# Tuning a nanobody against a Pseudomonas DUF1493 protein

Target, a DUF1493 family protein from Pseudomonas (possibly one domain): MSLKTAINLDLGCDGADAEQLMQELEELFVIDFIDYDAYRYFQPEGYDVFLKRRAKGRGDKIPLTIGMLYQAIKAKRWDTQELESL

Starting nanobody (VHH): QVQLVESGGGLVRPGGSLRLSCAASGSISSFSYMGWYRQAPGKQRELVARITRSGITYYADSVKGRFTISRDNAKNAVYLQMNSLKPEDTAVYYCNAFTWRGGARSYWGQGTQVTVSS

Predicted starting complex, target first:
């Protein structure tokens, strides 16, 4: 596992699991998540079931990497532009 | 859906104190955290203090030791006690609340002016 490992694309972390993880990180490390947009990294779970899509799923989703989590913890803030430029 | 109303701002001399209040229209226990931001003319809005549901607090370095955030779940309110005020604390202060419920969502008050001047 490395700083380039994407929890959403490489480890199969999904919307509900990710929300729980991010909430735990926020509480433990006191991170400001005002700029966080989950849809950039995950599909909305309820609407995928309804639509029955055959898409590749995550072809257009941005990797949410371990390095991004680490930097957000250090900065005490989720800054989408900064983190996605790593 | 949730409304936040700030009060307690005003004009105060350097070294003085003010207590800001933020009243919520719903239960504050449902938010992951609440806090205070401020914005001075010509500057970006900055985090001043925040408090989590479990009571963990964070303060910007510029206010640490002078400001205290607290919450009262029974009154659905969050407070910012500001002591030893300085002219550089002059700004509009905004109450903020954040929740993970229904996706990441933020709620903001309309702001209250704090002016520290001789």
């Amino acid at each position: 596992m490395s700083l380039k490992t994407a929890i959403n694309l490489d480890l199969g972390c999904d919307g509900a699991d990710a929300e729980q993880l991010m909430q735990e990180l926020e509480e433990l490390f006191v991170i400001d998540f005002i700029d966080y947009d989950a849809y950039r990294y995950f599909q909305p779970e309820g609407y995928d079931v309804f639509l029955k899509r055959r898409a590749k799923g995550r072809g257009d989703k941005i990797p949410l990497t371990i390095g991004m989590l680490y930097q957000a913890i250090k900065a005490k803030r989720w800054d989408t532009q900064e983190l996605e430029s790593l | 859906q949730v409304q936040l109303v700030e009060s307690g701002g005003g004009l105060v001399r350097p070294g003085g104190s003010l207590r800001l209040s933020c009243a919520a229209s719903g239960s504050i226990s449902s938010f992951s955290y609440m806090g205070w931001y401020r914005q001075a003319p010509g500057k970006q809005r900055e985090l001043v203090a925040r408090i989590t549901r479990s009571g963990i607090t964070y303060y910007a370095d510029s206010v640490k030791g002078r400001f205290t955030i607290s919450r009262d779940n029974a009154k659905n309110a969050v407070y910012l006690q500001m002591n030893s005020l300085k002219p550089e604390d002059t700004a509009v202060y905004y109450c903020n609340a954040f929740t993970w419920r229904g996706g990441a969502r933020s709620y903001w008050g309309q702001g209250t002016q704090v002016t520290v001047s001789s």

The target site combines helical residues (Glu19, Met22, Gln23, Glu26, Glu27, Ala38, Tyr39) with loop residues (Val30, Asp32, Phe33, Ile34, Tyr36, Asp37, Lys76). Numbering runs sequentially along each chain, without an antibody scheme.

All structures and binding outcomes here are predicted, and none is measured. Each variant alters the baseline, the best nanobody so far. The first baseline is the starting design, which the model cannot place reliably on the target.

## 1. What does p.Gly103Ala do in CDR3?

Result: The variant underperforms in silico. It adds a methyl group to a flexible position, but neither version docks convincingly, so contacts offer no explanation.

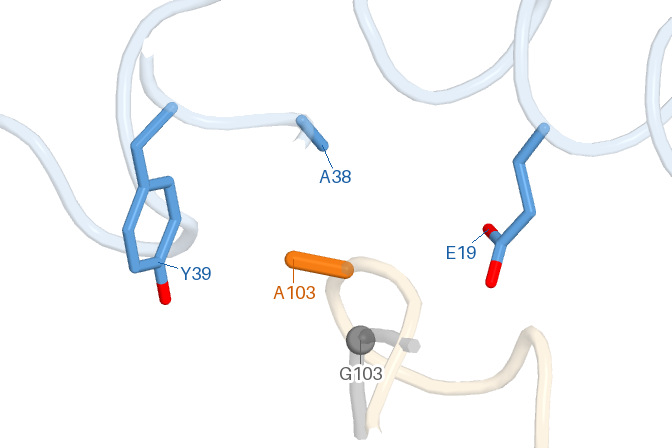
p.Gly103Ala near target Glu19, Ala38 and Tyr39, with the old side chain gray, the new one orange and target residues blue. Dashes in these pictures mark polar contacts in a single prediction; the description keeps to bonds found in a majority of the models.

## 2. How does p.Tyr58Phe fare in CDR2?

Result: Predicted binding is about the same, and the baseline stays. The ring, now without its hydroxyl, only grazes target Val30.

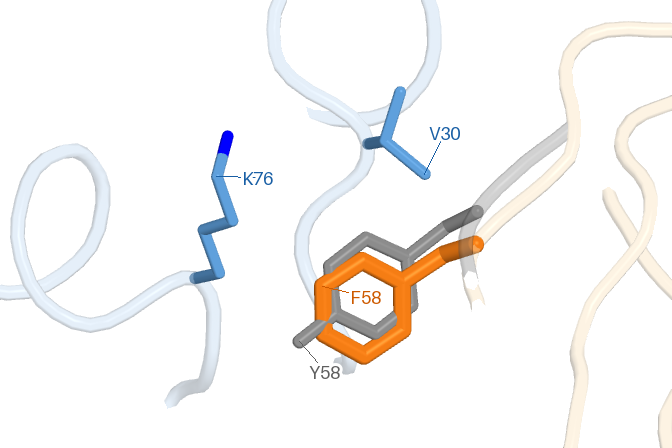
p.Tyr58Phe with target Val30 and Lys76.

## 3. What follows from p.Tyr33Leu in CDR1 with p.Phe98Ile and p.Trp100Arg in CDR3?

Result: By the model, this variant is less likely to bind. Three aromatic side chains go at once and the placement stays uncertain, so none can be singled out.

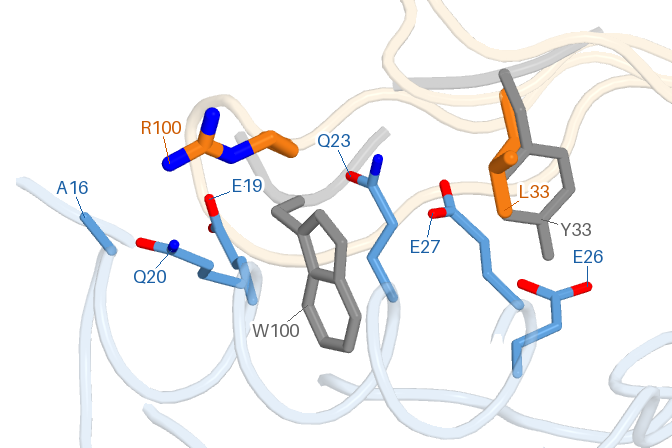
p.Trp100Arg and p.Tyr33Leu, with the old binder laid onto the new pose, near target Glu19, Gln23, Glu26 and Glu27.

## 4. What is the effect of p.Trp100Thr in CDR3?

Result: It underperforms the baseline in silico. Threonine offers far less nonpolar surface than tryptophan, which may matter, though there is no reliable pose to check.

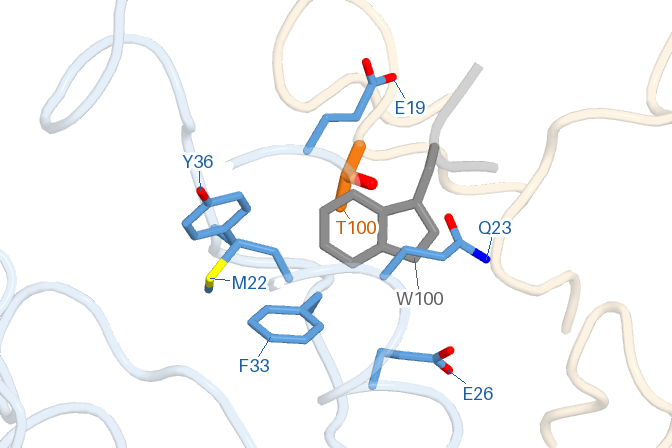
p.Trp100Thr with target Met22, Phe33 and Tyr36.

## 5. How does p.Tyr33His fare in CDR1?

Result: The model makes binding less likely. The smaller, more polar ring leaves the docking unresolved, and no contacts explain the decline.

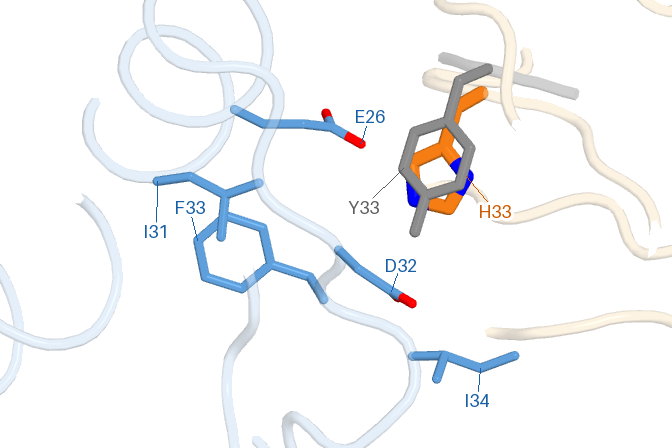
p.Tyr33His with target Glu26, Phe33 and Ile34.

## 6. What does p.Ser32Asn do in CDR1?

Result: The variant outperforms in silico and becomes the baseline. A pose emerges, with binder Asn32 brushing target Gln23, Glu26 and Glu27. A longer, amide-tipped side chain could suit this polar helix face, but such faint contacts explain little.

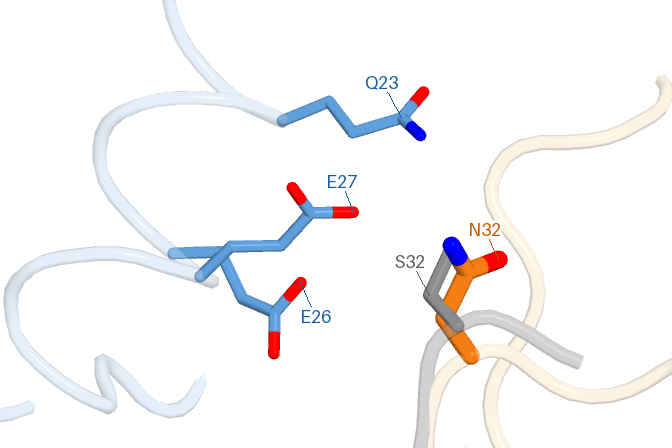
p.Ser32Asn with target Gln23, Glu26 and Glu27.

## 7. What follows from p.Trp100Phe in CDR3?

Result: It is more likely to bind, by the model, and is carried forward. Tryptophan lies against target Glu19, Met22, Gln23, Phe33 and Tyr36; phenylalanine keeps these partners except for trading Glu19 for Glu26.

Binder Asn32 gains a hydrogen bond to target Gln23, and the backbones of binder Gly102 and Gly103 gain bonds to target Tyr39 and Ala38, respectively. Binder Asn96 loses touch with target Ile34. The smaller ring may let CDR3 settle closer while still covering the hydrophobic patch.

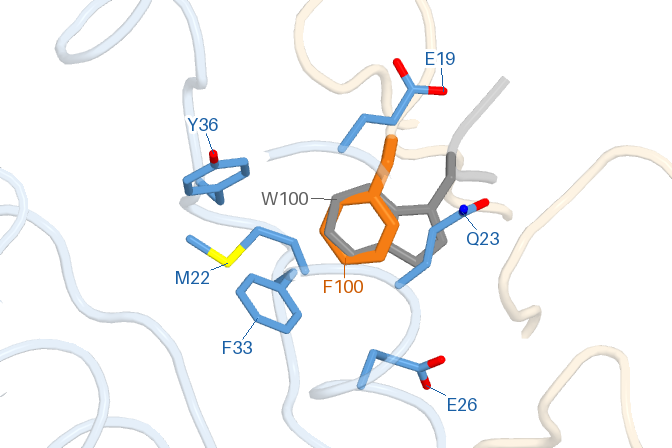
p.Trp100Phe with target Glu19, Met22, Gln23, Glu26, Phe33 and Tyr36.

## 8. How do p.Tyr33Phe (CDR1), p.Thr52Gln (CDR2) and p.Gly103Asp (CDR3) fare together?

Result: They underperform heavily in silico, and no reliable pose remains. In the baseline, binder Tyr33 rests on target Glu26 and hydrogen-bonds to the backbone of target Phe33, a bond that a phenylalanine side chain cannot make. Binder Thr52 skims target Glu26, while binder Gly103 bonds through its backbone to target Ala38 and Tyr39. Any of the substitutions could be responsible.

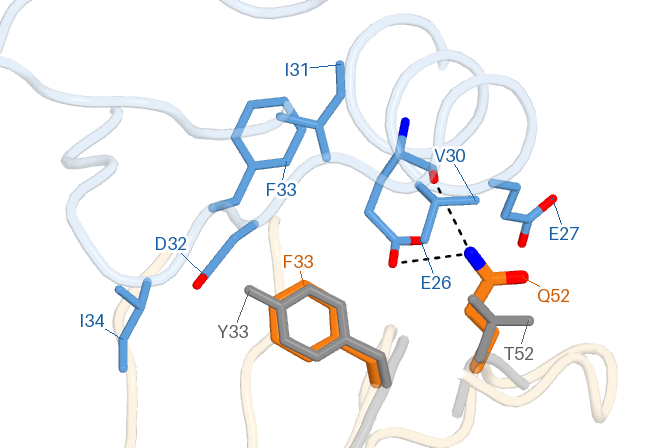
p.Tyr33Phe and p.Thr52Gln with target Glu26, Glu27, Val30 and Phe33.

## 9. What is the effect of p.Ala104Lys in CDR3?

Result: Binding becomes far less likely, by the model. Alanine sits against target Tyr36, whereas the lysine variant cannot be placed with confidence. A long, charged side chain probably fits this contact poorly, despite the acidic residues nearby.

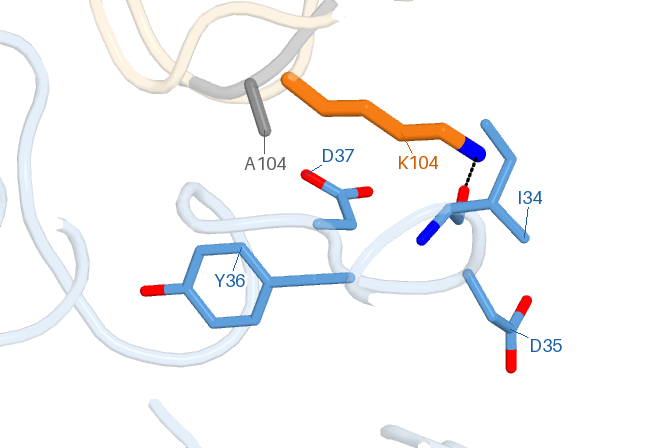
p.Ala104Lys with target Ile34, Asp35, Tyr36 and Asp37.

## 10. What does p.Gly103Glu do in CDR3?

Result: In silico, the variant underperforms by a wide margin. The defined pose disappears, along with glycine's backbone bonds to target Ala38 and Tyr39. Since alanine also does worse here, the likely problem is having a side chain at all.

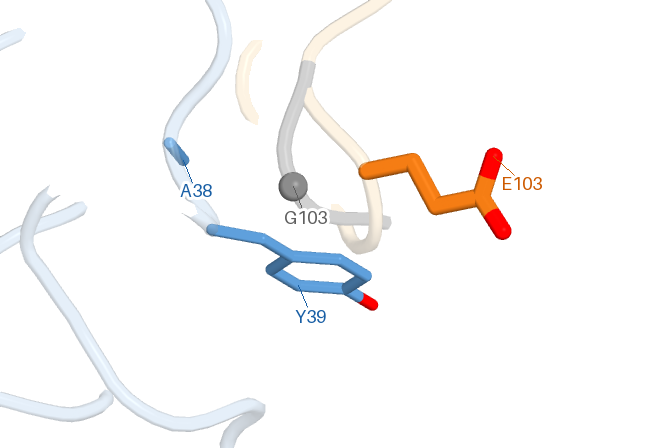
p.Gly103Glu with target Ala38 and Tyr39.

## 11. What follows from p.Phe98Val, p.Phe100Ile and p.Gly103Tyr in CDR3?

Result: This combination is much less likely to bind, by the model, and its placement is uncertain. Binder Phe98 normally covers target Phe33 and Ile34, and binder Phe100 the patch around target Met22. Branched aliphatic residues may cover these less well, but the glycine that bonds to target Ala38 and Tyr39 is replaced too, so the causes cannot be separated.

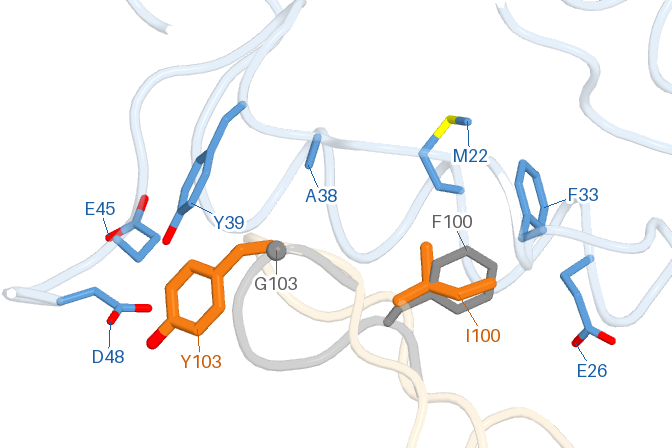
p.Phe100Ile and p.Gly103Tyr with target Met22, Phe33, Ala38 and Tyr39.

## 12. How does p.Phe100Tyr fare in CDR3?

Result: It underperforms sharply in silico. One added hydroxyl replaces the packing against target Met22, Gln23, Glu26, Phe33 and Tyr36 with an unresolved pose. Because the larger tryptophan can dock here, size alone seems an unlikely cause; a poorly accommodated polar group at the ring's tip is more plausible.

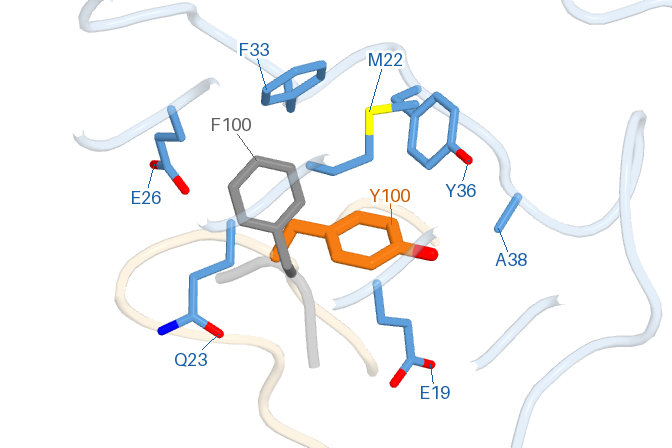
p.Phe100Tyr with target Met22, Gln23, Glu26, Phe33 and Tyr36.

## 13. What is the effect of p.Gly103Gln in CDR3?

Result: The model finds binding far less likely. Neutral glutamine, like glutamate, loses the pose with its backbone bonds to target Ala38 and Tyr39. This suggests a need for glycine's compactness or backbone freedom, regardless of charge.

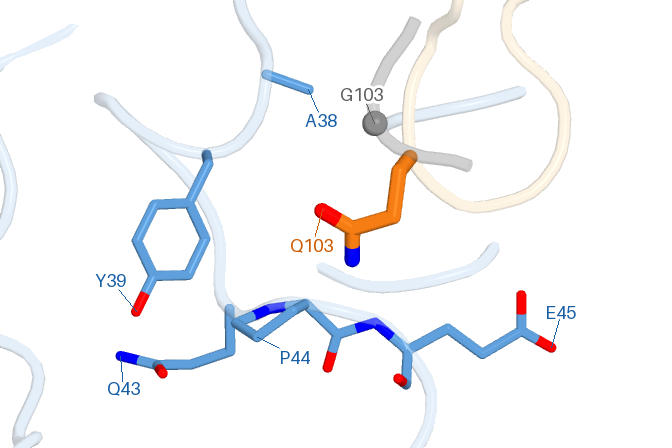
p.Gly103Gln with target Ala38 and Tyr39.

## 14. How do p.Tyr33Gly in CDR1 and p.Ile56Asn and p.Thr57Val in CDR2 fare together?

Result: The variant outperforms strongly in silico, and all three substitutions enter the baseline. Binder position 33 gives up tyrosine's packing on target Glu26 and its bond to the target Phe33 backbone; glycine instead bonds to Glu26 through its own backbone. Binder Asn56 hydrogen-bonds to the backbone of target Glu27, where isoleucine only grazes Glu27 and Val30. Binder Val57 lightly touches target Val30, whereas threonine has no steady partner.

Binder Thr52 now presses against target Glu26 and Glu27 and bonds to the latter, while binder Arg50 leaves target Val30. Removing the ring may let the acidic helix approach CDR2, though no substitution is isolated.

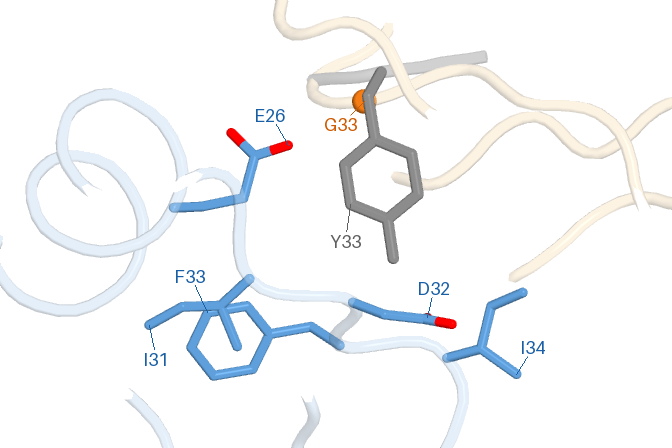
p.Tyr33Gly with target Glu26, Phe33 and Ile34.

## 15. What does p.Thr52Gln alone do in CDR2?

Result: It is less likely to bind, by the model. Both residues contact target Glu26, Glu27 and Val30, but glutamine exchanges the hydrogen bond to Glu27 for bonds to Glu26, including its backbone.

Binder Leu47 gains contact with target Asp32 as binder Arg50 loses it. The backbone bonds from binder Gly33 to target Glu26 and binder Arg53 to target Glu27 also vanish. The longer side chain seems to make its own bonds at its neighbours' expense.

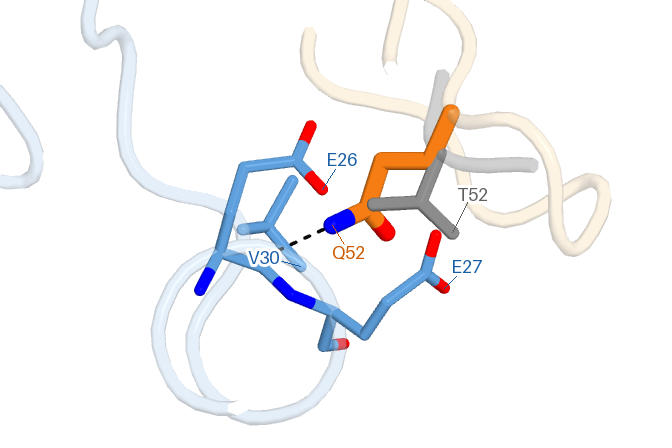
p.Thr52Gln with target Glu26, Glu27 and Val30.

## 16. What follows from p.Gly33Tyr in CDR1 with p.Thr52Arg and p.Tyr58Glu in CDR2?

Result: Together they underperform badly in silico. Binder Tyr33 replaces glycine's backbone bond with packing on target Glu26 and bonds to the backbone of target Phe33 and Ile34. Binder Arg52 forms a salt bridge with target Glu26, but the bonds from binder positions 52, 53 and 54 to target Glu27 are lost.

Binder Glu58 keeps tyrosine's contact with target Val30, drops target Lys76 and brings negative charge near target Glu26. Repulsion and the broken network probably outweigh the salt bridge, though individual shares are unknown.

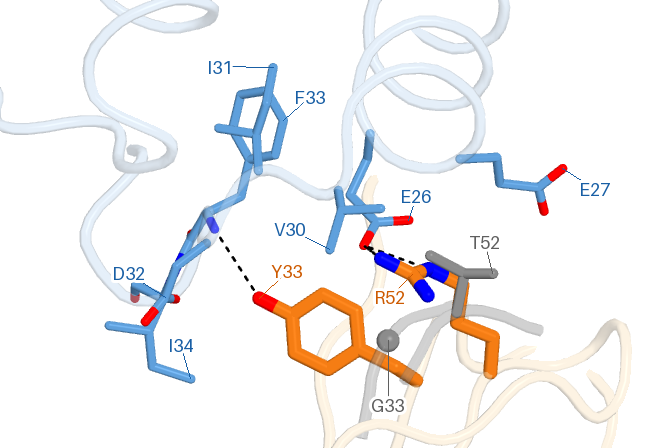
p.Thr52Arg and p.Gly33Tyr with target Glu26, Glu27, Val30, Phe33 and Ile34.

## 17. How does p.Asn56His fare in CDR2?

Result: It performs on a par with the baseline in silico, and asparagine stays. Both residues hydrogen-bond to the backbone of target Glu27, suggesting that either donor serves.

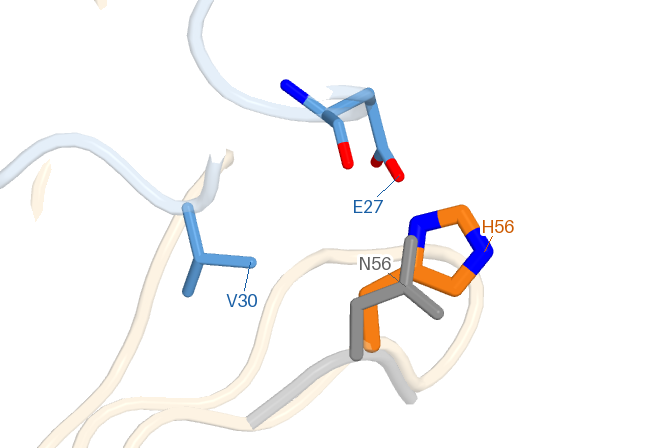
p.Asn56His with target Glu27 and Val30.

## 18. What is the effect of p.Gly33Asn (CDR1), p.Tyr58Lys (CDR2) and p.Phe98Lys (CDR3)?

Result: By the model, the variant is far less likely to bind, and it has no dependable pose. In the baseline, binder Gly33 bonds to target Glu26, binder Tyr58 lies on target Val30 and Lys76, and binder Phe98 covers target Phe33 and Ile34. Lysines plausibly suit those largely nonpolar contacts poorly, and asparagine may crowd the helix, but their effects are entangled.

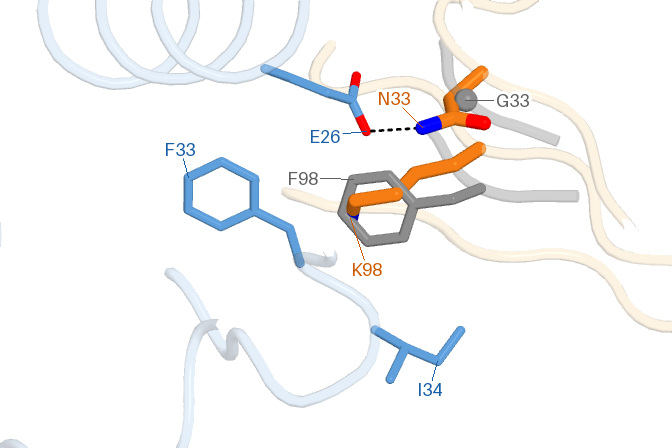
p.Phe98Lys and p.Gly33Asn with target Glu26, Phe33 and Ile34.

## The best design and what the target wants

Variant 14 is the overall best: QVQLVESGGGLVRPGGSLRLSCAASGSISSFNGMGWYRQAPGKQRELVARITRSGNVYYADSVKGRFTISRDNAKNAVYLQMNSLKPEDTAVYYCNAFTFRGGARSYWGQGTQVTVSS

It carries p.Ser32Asn, p.Tyr33Gly, p.Ile56Asn, p.Thr57Val and p.Trp100Phe. It far outperforms the start in silico, with a confidently predicted interface.

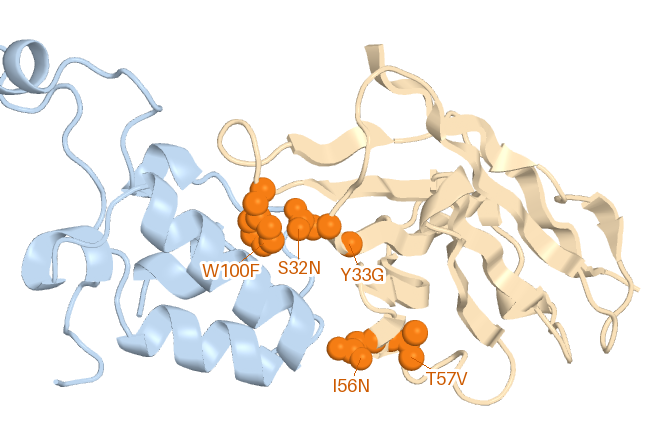
The final complex, with the target pale blue, the binder pale orange and side chains that differ from the start as orange spheres.

Around target Met22, Phe33, Ile34 and Tyr36, the predictions favor nonpolar cover: phenylalanine at binder position 100 and a small alanine at 104, with Phe98 alongside. Binder Asn96 and framework Tyr37 and Trp108 also meet target Ile34, while binder Tyr37 and Arg50 engage target Asp32. Glycine is favored at binder position 103, whose backbone bonds to target Ala38 and Tyr39.

At target Glu26 and Glu27, the predictions favor backbone donors and compact polar side chains: binder Gly33, Thr52, the Arg53 backbone, Ser54, and asparagine or histidine at 56. Binder Tyr58 covers target Val30 and Lys76. Support for Gly33, Val57, Tyr58 and Phe98 comes from contacts and combined substitutions. Binder Asn32 helps earlier but makes no steady contact in the final model.

The predictions argue against replacing binder Gly103, putting tyrosine or threonine at 100, placing lysine at 104, or lengthening Thr52 at the cost of the hydrogen bonds to target Glu27.